Target, a Phage-Barnase-EndoU-ColicinE5/D-RelE like nuclease 3 domain-containing protein from Bacillales: MTNIVINPYSKESQLVGIVPKAICDYYSIKCSSYEVYMAPGMVKHLKKRKHWDDFLKYYQDIPRSIANPDYAGQNPKELNTVELYKVMKDRVLIAIKMNPETGLFLGSFYILDNGEKKIEGRLRTGRIYPFSYFLTK

Starting minibinder, 79 residues: SLLARERREFERVHEAGRARLERQFDEDPDNGVPDDVDDDDEAARGLAGRKSAHDRVFDAYHFLEMRQIQMRKLFAALQ

Predicted complex (target, then binder):
């Protein structure tokens, strides 16, 4: 739990993080578990979307980024997905897709182009909030 | 035992399903909606909320994988 280790070449689904309950509660997402898994097929998806290099750069930071993101939110047109944002050298977006029957899985991962400007805009429109916002609700 | 046989058959069926979906990934060109779309992007606005064929195969793949995790937990609890 506190020491989740990700193998980027695993042939099996693997635990990659645990989403804070407060974020799931805020968006009314009902899950039997807050554990987030990554399927092996995610590698092909990331490569096709040209995110594989981003993933290799930051994959070791995924467990802590899911557990303690800097911002969280949703695209209002994709309500089964929560977006977690972590500010490191780059600004990274972790998209978590939620299926009420089977649970949470990693839907996408990438470095956010023009990340500072995008985060500022998304905060202004209420698309995302600082993580502390969810802890007081 | 019946439980061990059922678990083995489930894993066999799962592996066949995974292999089928992975072939679909390999054959399907990526023509999907961009991952990161702002609300004011006029070119991508009509694509918001649309799923490409790739995204549908990807969702099916994830459902299959998450079902395996769920069933493995169930088999472990029954032992």
């Amino acid at each position: 739990m506190t020491n989740i280790v990700i193998n980027p070449y695993s042939k099996e689904s693997q635990l990659v993080g645990i989403v804070p309950k407060a974020i799931c509660d805020y968006y009314s997402i009902k899950c039997s578990s807050y554990e987030v898994y990554m399927a092996p097929g995610m590698v092909k998806h990331l490569k096709k979307r040209k995110h594989w290099d981003d993933f290799l750069k930051y994959y070791q930071d995924i467990p802590r980024s899911i557990a303690n993101p800097d911002y969280a939110g949703q695209n209002p047109k994709e309500l089964n997905t929560v977006e977690l944002y972590k500010v490191m050298k780059d600004r990274v977006l972790i998209a978590i897709k939620m299926n009420p029957e089977t649970g949470l899985f990693l839907g996408s991962f990438y470095i956010l182009d023009n990340g500072e400007k995008k985060i500022e805009g998304r905060l202004r429109t209420g698309r995302i909030y600082p993580f502390s916002y969810f802890l007081t609700k | 035992s019946l439980l061990a046989r059922e678990r083995r058959e489930f894993e066999r069926v799962h592996e066949a399903g995974r292999a089928r979906l992975e072939r679909q990934f390999d054959e399907d060109p990526d023509n999907g909606v961009p991952d990161d779309v702002d609300d004011d992007d006029e070119a991508a606005r009509g694509l918001a909320g649309r799923k490409s064929a790739h995204d549908r195969v990807f969702d099916a793949y994830h459902f299959l994988e998450m079902r395996q995790i769920q069933m493995r937990k169930l088999f472990a609890a029954l032992q």

The site has a strongly basic side, where target K44, K48, R49, K118, R122 and R127 meet the binder's first helix and the acidic loop after it. The binder's second helix covers a less polar surface that includes target Y37, A39, G41, M42 and F105. All structures and binding effects here are model predictions, and experiments might show something different.

## Design 1

R18→K + D38→E + I69→L leaves computed binding about the same. In the first helix, K18 loses the hydrogen bond that arginine makes to the backbone of target K11. In the loop, E38 keeps the salt bridge to target R122 and adds R127, while L69 in the second helix stays against target Y37 but leaves S13. These gains and losses may cancel, and the starting sequence remains the working design.

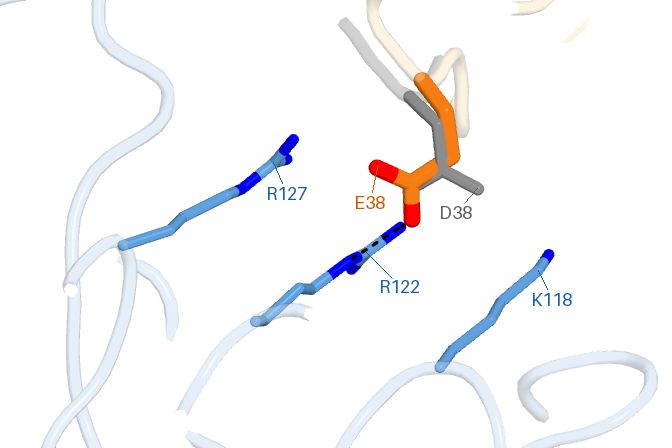
D38→E near target K118, R122 and R127, with the old side chain gray, the new one orange and target residues blue. Here and below, any dashes link polar atoms that lie close in one sampled model; the discussion ignores those that don't recur across predictions.

## Design 2

With R18→Y, computed binding goes down sharply. The binder can no longer be placed reliably, so the tyrosine's contacts are unknown. Because lysine also gives up the bond to target K11 without an overall penalty, positive charge near target E12 may matter more than that bond.

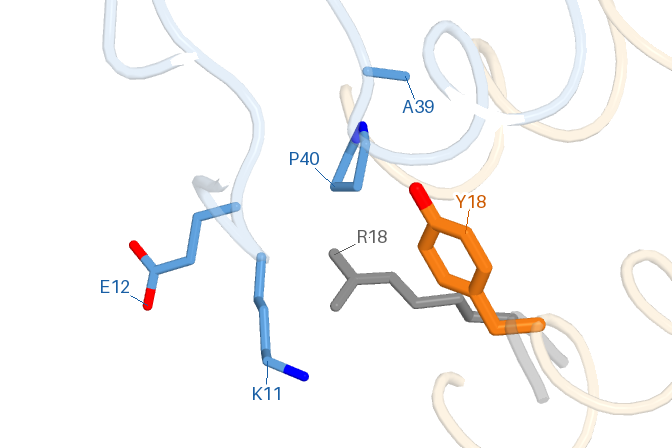
R18→Y beside target K11, E12, A39 and P40.

## Design 3

D26→N is predicted to be tolerated. This first-helix residue loses its salt bridge to target K44 and now only grazes it. The charge pair appears dispensable, but removing it brings no gain and the mutation is not kept.

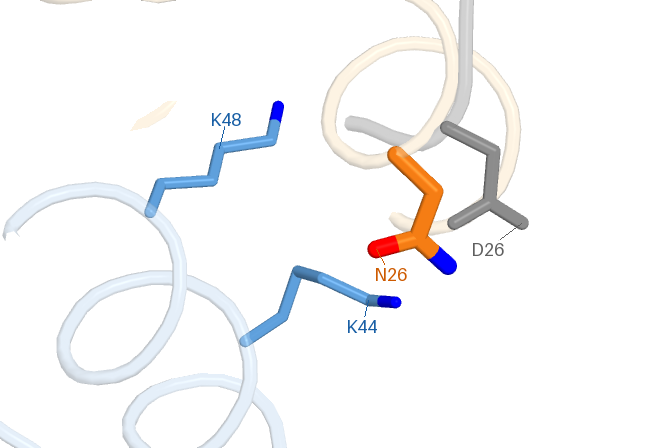
D26→N with target K44 and K48.

## Design 4

The modelled interaction holds steady with D35→H. The loop histidine still lies against target R49 but lacks the aspartate's salt bridge to it, its hydrogen bonds to target H51 and S108, and its contact with Y110. Binder D36 takes over the bond to S108, suggesting that the acidic loop can compensate. The working design keeps D35.

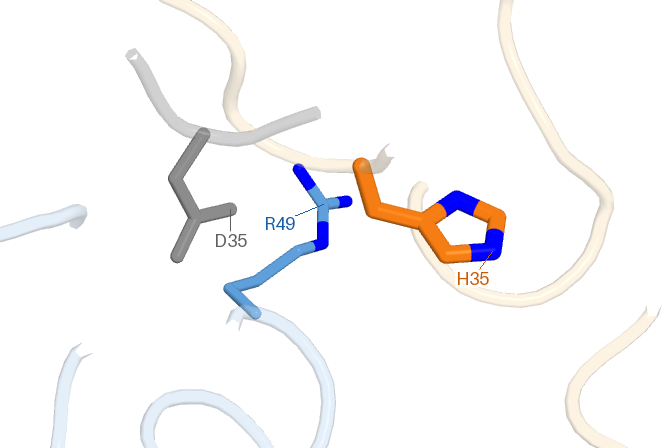
D35→H beside target R49, with the old binder laid onto the new pose.

## Design 5

A48→S + K51→R + Y61→R is predicted to be severely damaging. Beforehand, binder loop residues A48 and K51 lie near target K77 and K97, while Y61 in the second helix covers target A39 and G41 and hydrogen-bonds to the G41 backbone. The variant has no dependable binding geometry. Replacing that ring with a charge is a plausible cause, although it is not tested alone.

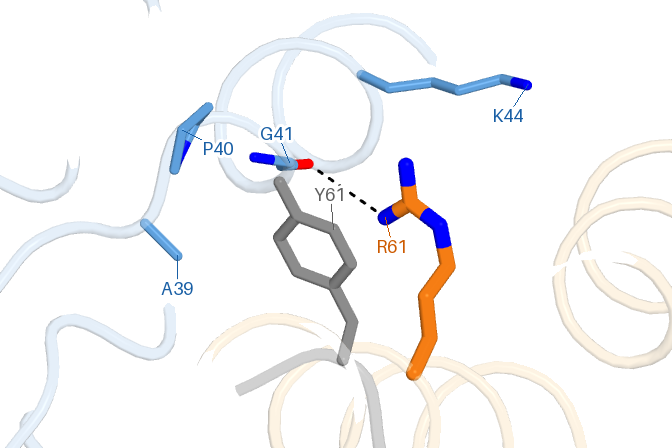
Y61→R with target A39, P40, G41 and K44.

## Design 6

R18→D makes the modelled interaction much weaker. A short acid replaces the arginine that reaches the target K11 backbone, and the binder's placement becomes uncertain. Together with the lysine and tyrosine variants, this suggests a preference for a long, basic side chain.

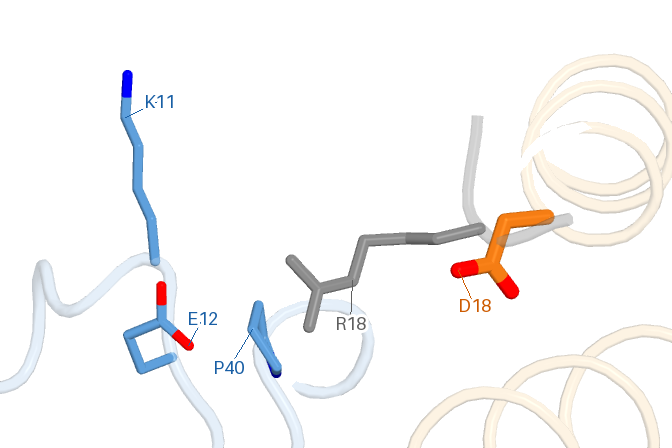
R18→D near target K11, E12 and P40.

## Design 7

Computed binding goes down with F25→N. The first-helix phenylalanine rests against target K44, and a backbone hydrogen bond links it to target K48. The asparagine's contacts cannot be assigned, but a small polar group probably covers the hydrocarbon stem of K44 less well.

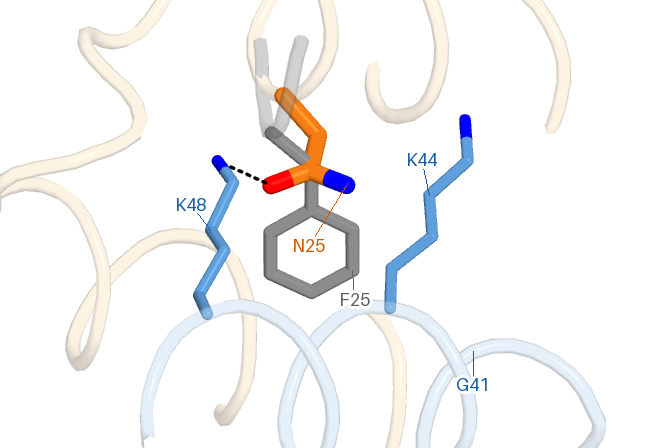
F25→N beside target G41, K44 and K48.

## Design 8

For V33→Y + F58→M + Q70→N, the modelled interaction gets far weaker. In the working design, loop residue V33 has a backbone hydrogen bond with target R49. On the second helix, F58 sits against target M42, H45 and G107, and Q70 bonds to the target E101 backbone. No trustworthy arrangement emerges for the variant, so losing the F58 ring is only one possible cause.

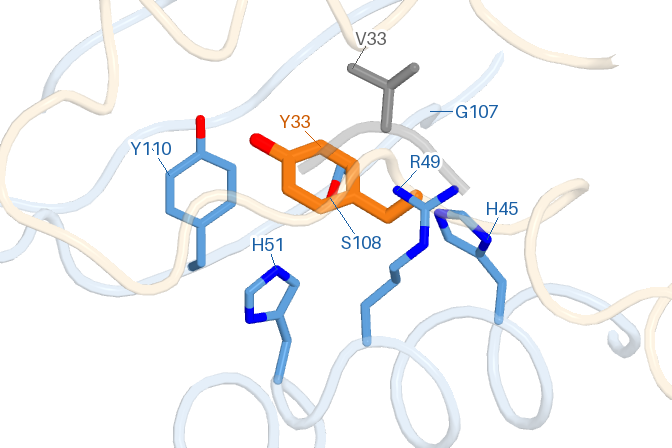
V33→Y near target H45, R49, H51 and Y110, with the variant laid onto the earlier design's pose.

## Design 9

D36→S + Y61→R + R72→V sends computed binding steeply down. The mutations remove the charges that pair binder D36 with target K118 and R122 and binder R72 with target E12, along with the ring over target G41. The new interface is unresolved. Y61→R is shared with design 5, which casts suspicion on it without isolating it.

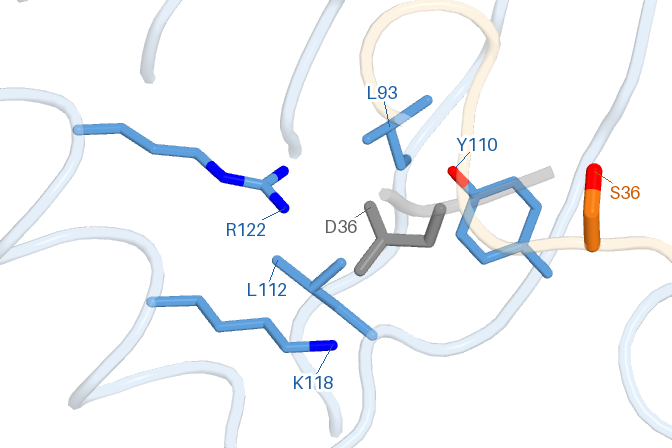
D36→S near target Y110, K118 and R122, with the variant laid onto the earlier design's pose.

## Design 10

M66→Y is predicted to be advantageous. Like methionine, this second-helix tyrosine contacts target T102, G103 and F105, though it loses Y37. Nearby, binder E65 moves from target A39 to F105, and binder D59 loses its salt bridge to target K97. A flat ring may fit this patch better, but the contacts alone do not explain the gain. This variant becomes the working design.

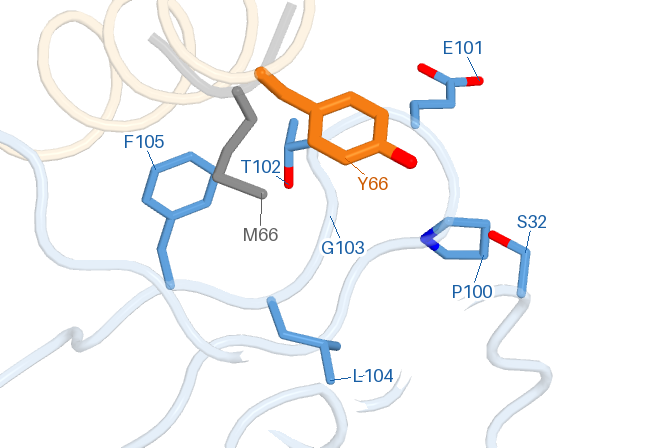
M66→Y among target E101, T102, G103 and F105.

## Design 11

The modelled interaction gets weaker with D35→E + H62→N + Q68→K. The loop glutamate keeps the aspartate's partners and adds a hydrogen bond to target H45. On the second helix, N62 still touches target F105, and K68 gains a salt bridge to target E12. Meanwhile, binder R18 loses its own bridge to E12, and binder V33 its backbone bond to target R49. Competition for E12 may contribute, and none of the mutations is retained.

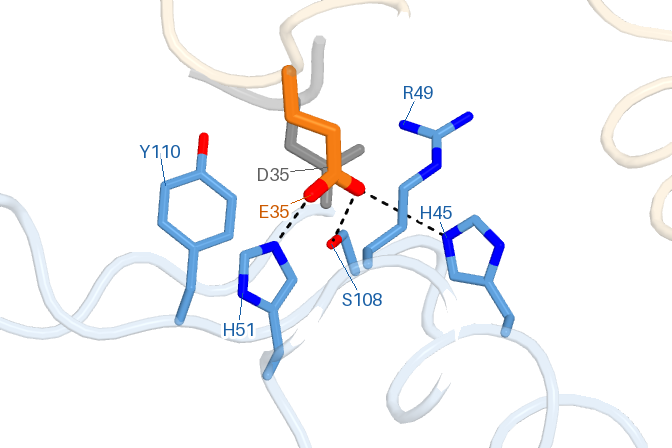
D35→E with target H45, R49, H51, S108 and Y110.

## Design 12

With D28→A, computed binding goes up. This loop position holds target K48 through a backbone hydrogen bond, which alanine preserves. Around it, binder E22 gains a salt bridge to target K44, and binder F25 and D30 settle against target G41 and R49, respectively, although some loop hydrogen bonds disappear. The benefit therefore seems indirect. A28 joins Y66 in the working design.

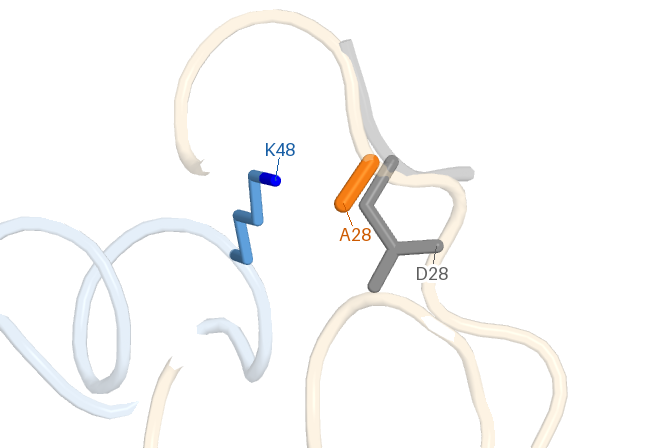
D28→A next to target K48.

## Design 13

F63→H has little effect on computed binding. The second-helix histidine keeps contact with target T102 and loses E101, suggesting that phenylalanine is not essential here. The working design is unchanged.

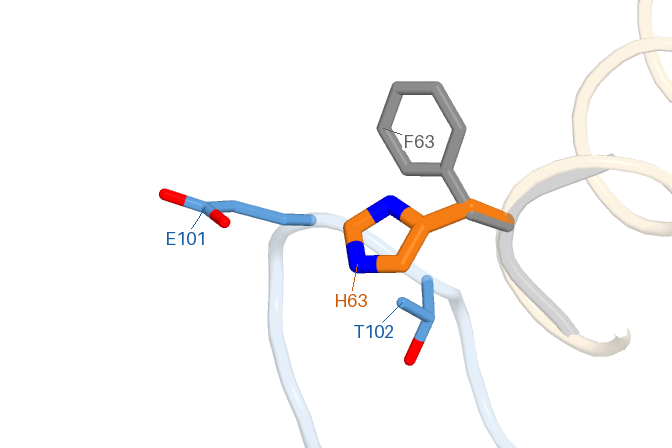
F63→H beside target E101 and T102.

## Design 14

D30→E + D35→G + E65→L is predicted to be highly damaging. Before mutation, binder D30 and D35 both pair with target R49, while binder E65 hydrogen-bonds to target S13 and touches P40 and F105. The variant finds no convincing placement. Glycine may loosen the loop, and leucine's side chain cannot bond to S13, but these effects cannot be separated.

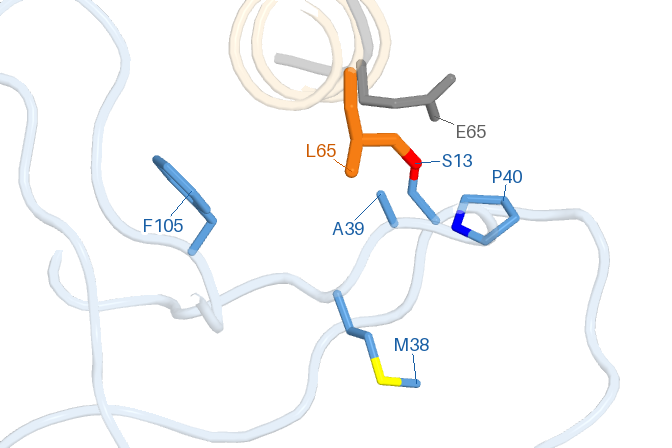
E65→L near target S13, A39, P40 and F105.

## Design 15

E22→D + F25→L + F63→A makes the modelled interaction stronger. Binder D22 meets target K44 through a backbone hydrogen bond in place of a salt bridge. L25 gives up target H45 but keeps G41, K44 and K48, and A63 retains only target T102. Elsewhere, binder R18 gains contact with target P40, and binder Y61 regains its bond to the G41 backbone. Smaller side chains may let the helices seat better, though no single mutation can be credited. All three enter the working design.

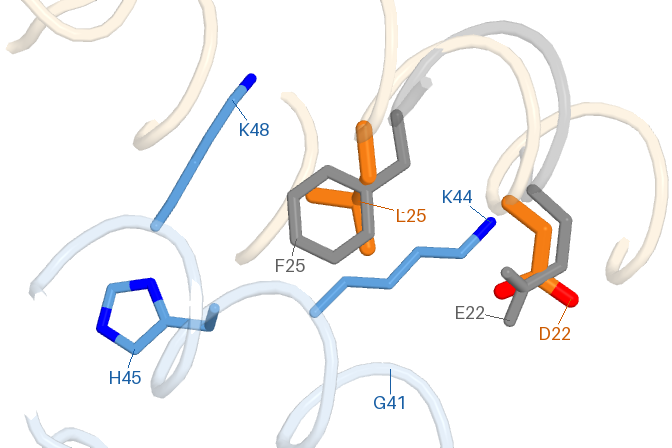
F25→L and E22→D with target G41, K44, H45 and K48.

## Design 16

Computed binding goes far down with Y61→F + E65→K + I69→Q, all in the second helix. Lacking the hydroxyl, F61 loses the bond to target G41, and it also leaves A39. K65 only brushes target S13, while Q69 stays on target Y37. The binder shifts, and its R18 releases target K11 and E12. The missing hydroxyl and the charge reversal are both plausible contributors.

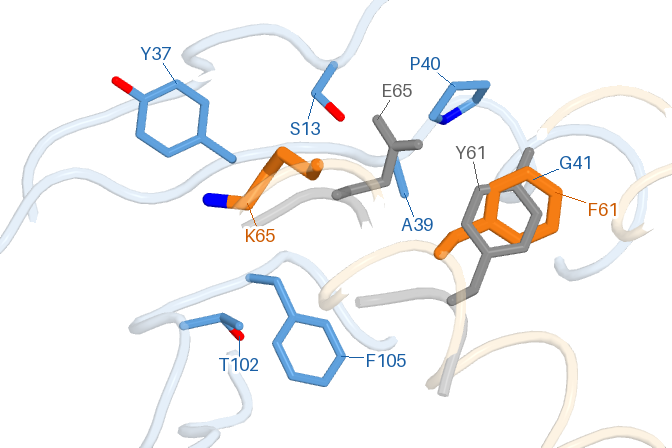
E65→K and Y61→F near target S13, A39, P40, G41 and F105.

## Design 17

L25→S is predicted to be damaging. Serine preserves the backbone hydrogen bond with target K48 but loses leucine's packing against target G41 and K44. As with asparagine, a small polar side chain appears to be a poor substitute for a hydrophobic one, and L25 stays.

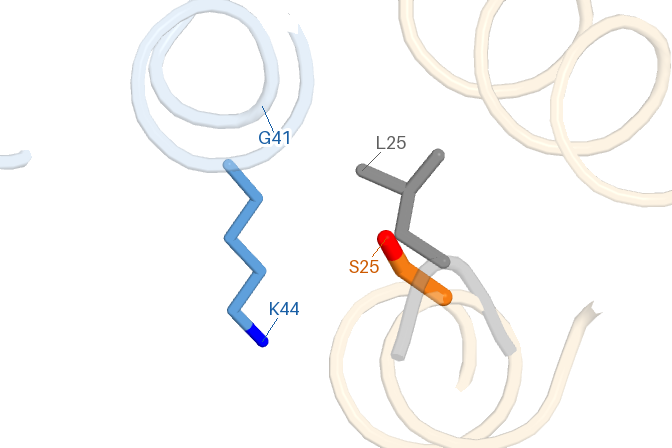
L25→S beside target G41 and K44.

## Final design

Design 15 is the best overall, with computed binding far above that of the start. It carries E22→D + F25→L + D28→A + F63→A + M66→Y.

Final sequence: SLLARERREFERVHEAGRARLDRQLDEAPDNGVPDDVDDDDEAARGLAGRKSAHDRVFDAYHALEYRQIQMRKLFAALQ

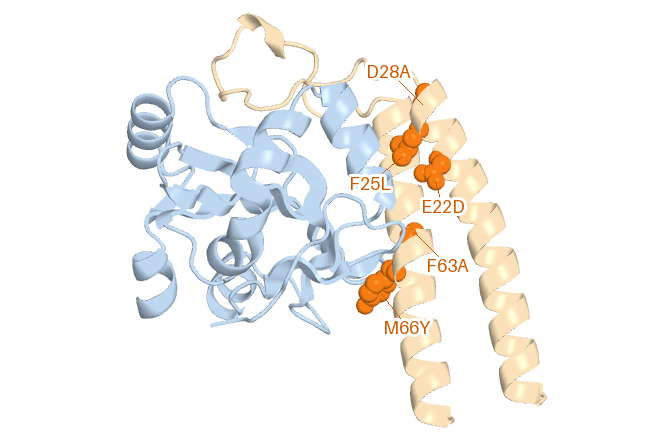
The final complex, with the target pale blue, the binder pale orange and side chains that differ from the start as orange spheres.

On the binder's first helix, the predictions favor a long, basic residue at 18, near target K11 and E12, and a hydrophobic one at 25, against target G41 and K44. Tyrosine or aspartate at 18 and small polar residues at 25 are disfavored.

In the loop, binder D30, D35, D36 and D38 match target R49, K118, R122 and R127. Not every acid appears necessary, since histidine is tolerated at 35 and alanine is preferred at 28, where the backbone makes the contact.

On the second helix, the predictions favor tyrosine at 66, against target T102, G103 and F105, while 63 can be small. They also support keeping the ring of binder F58 and the hydrogen-bonding side chains of Y61 and E65. That evidence comes only from combined mutations, but every design that replaces any of these residues has much weaker predicted binding.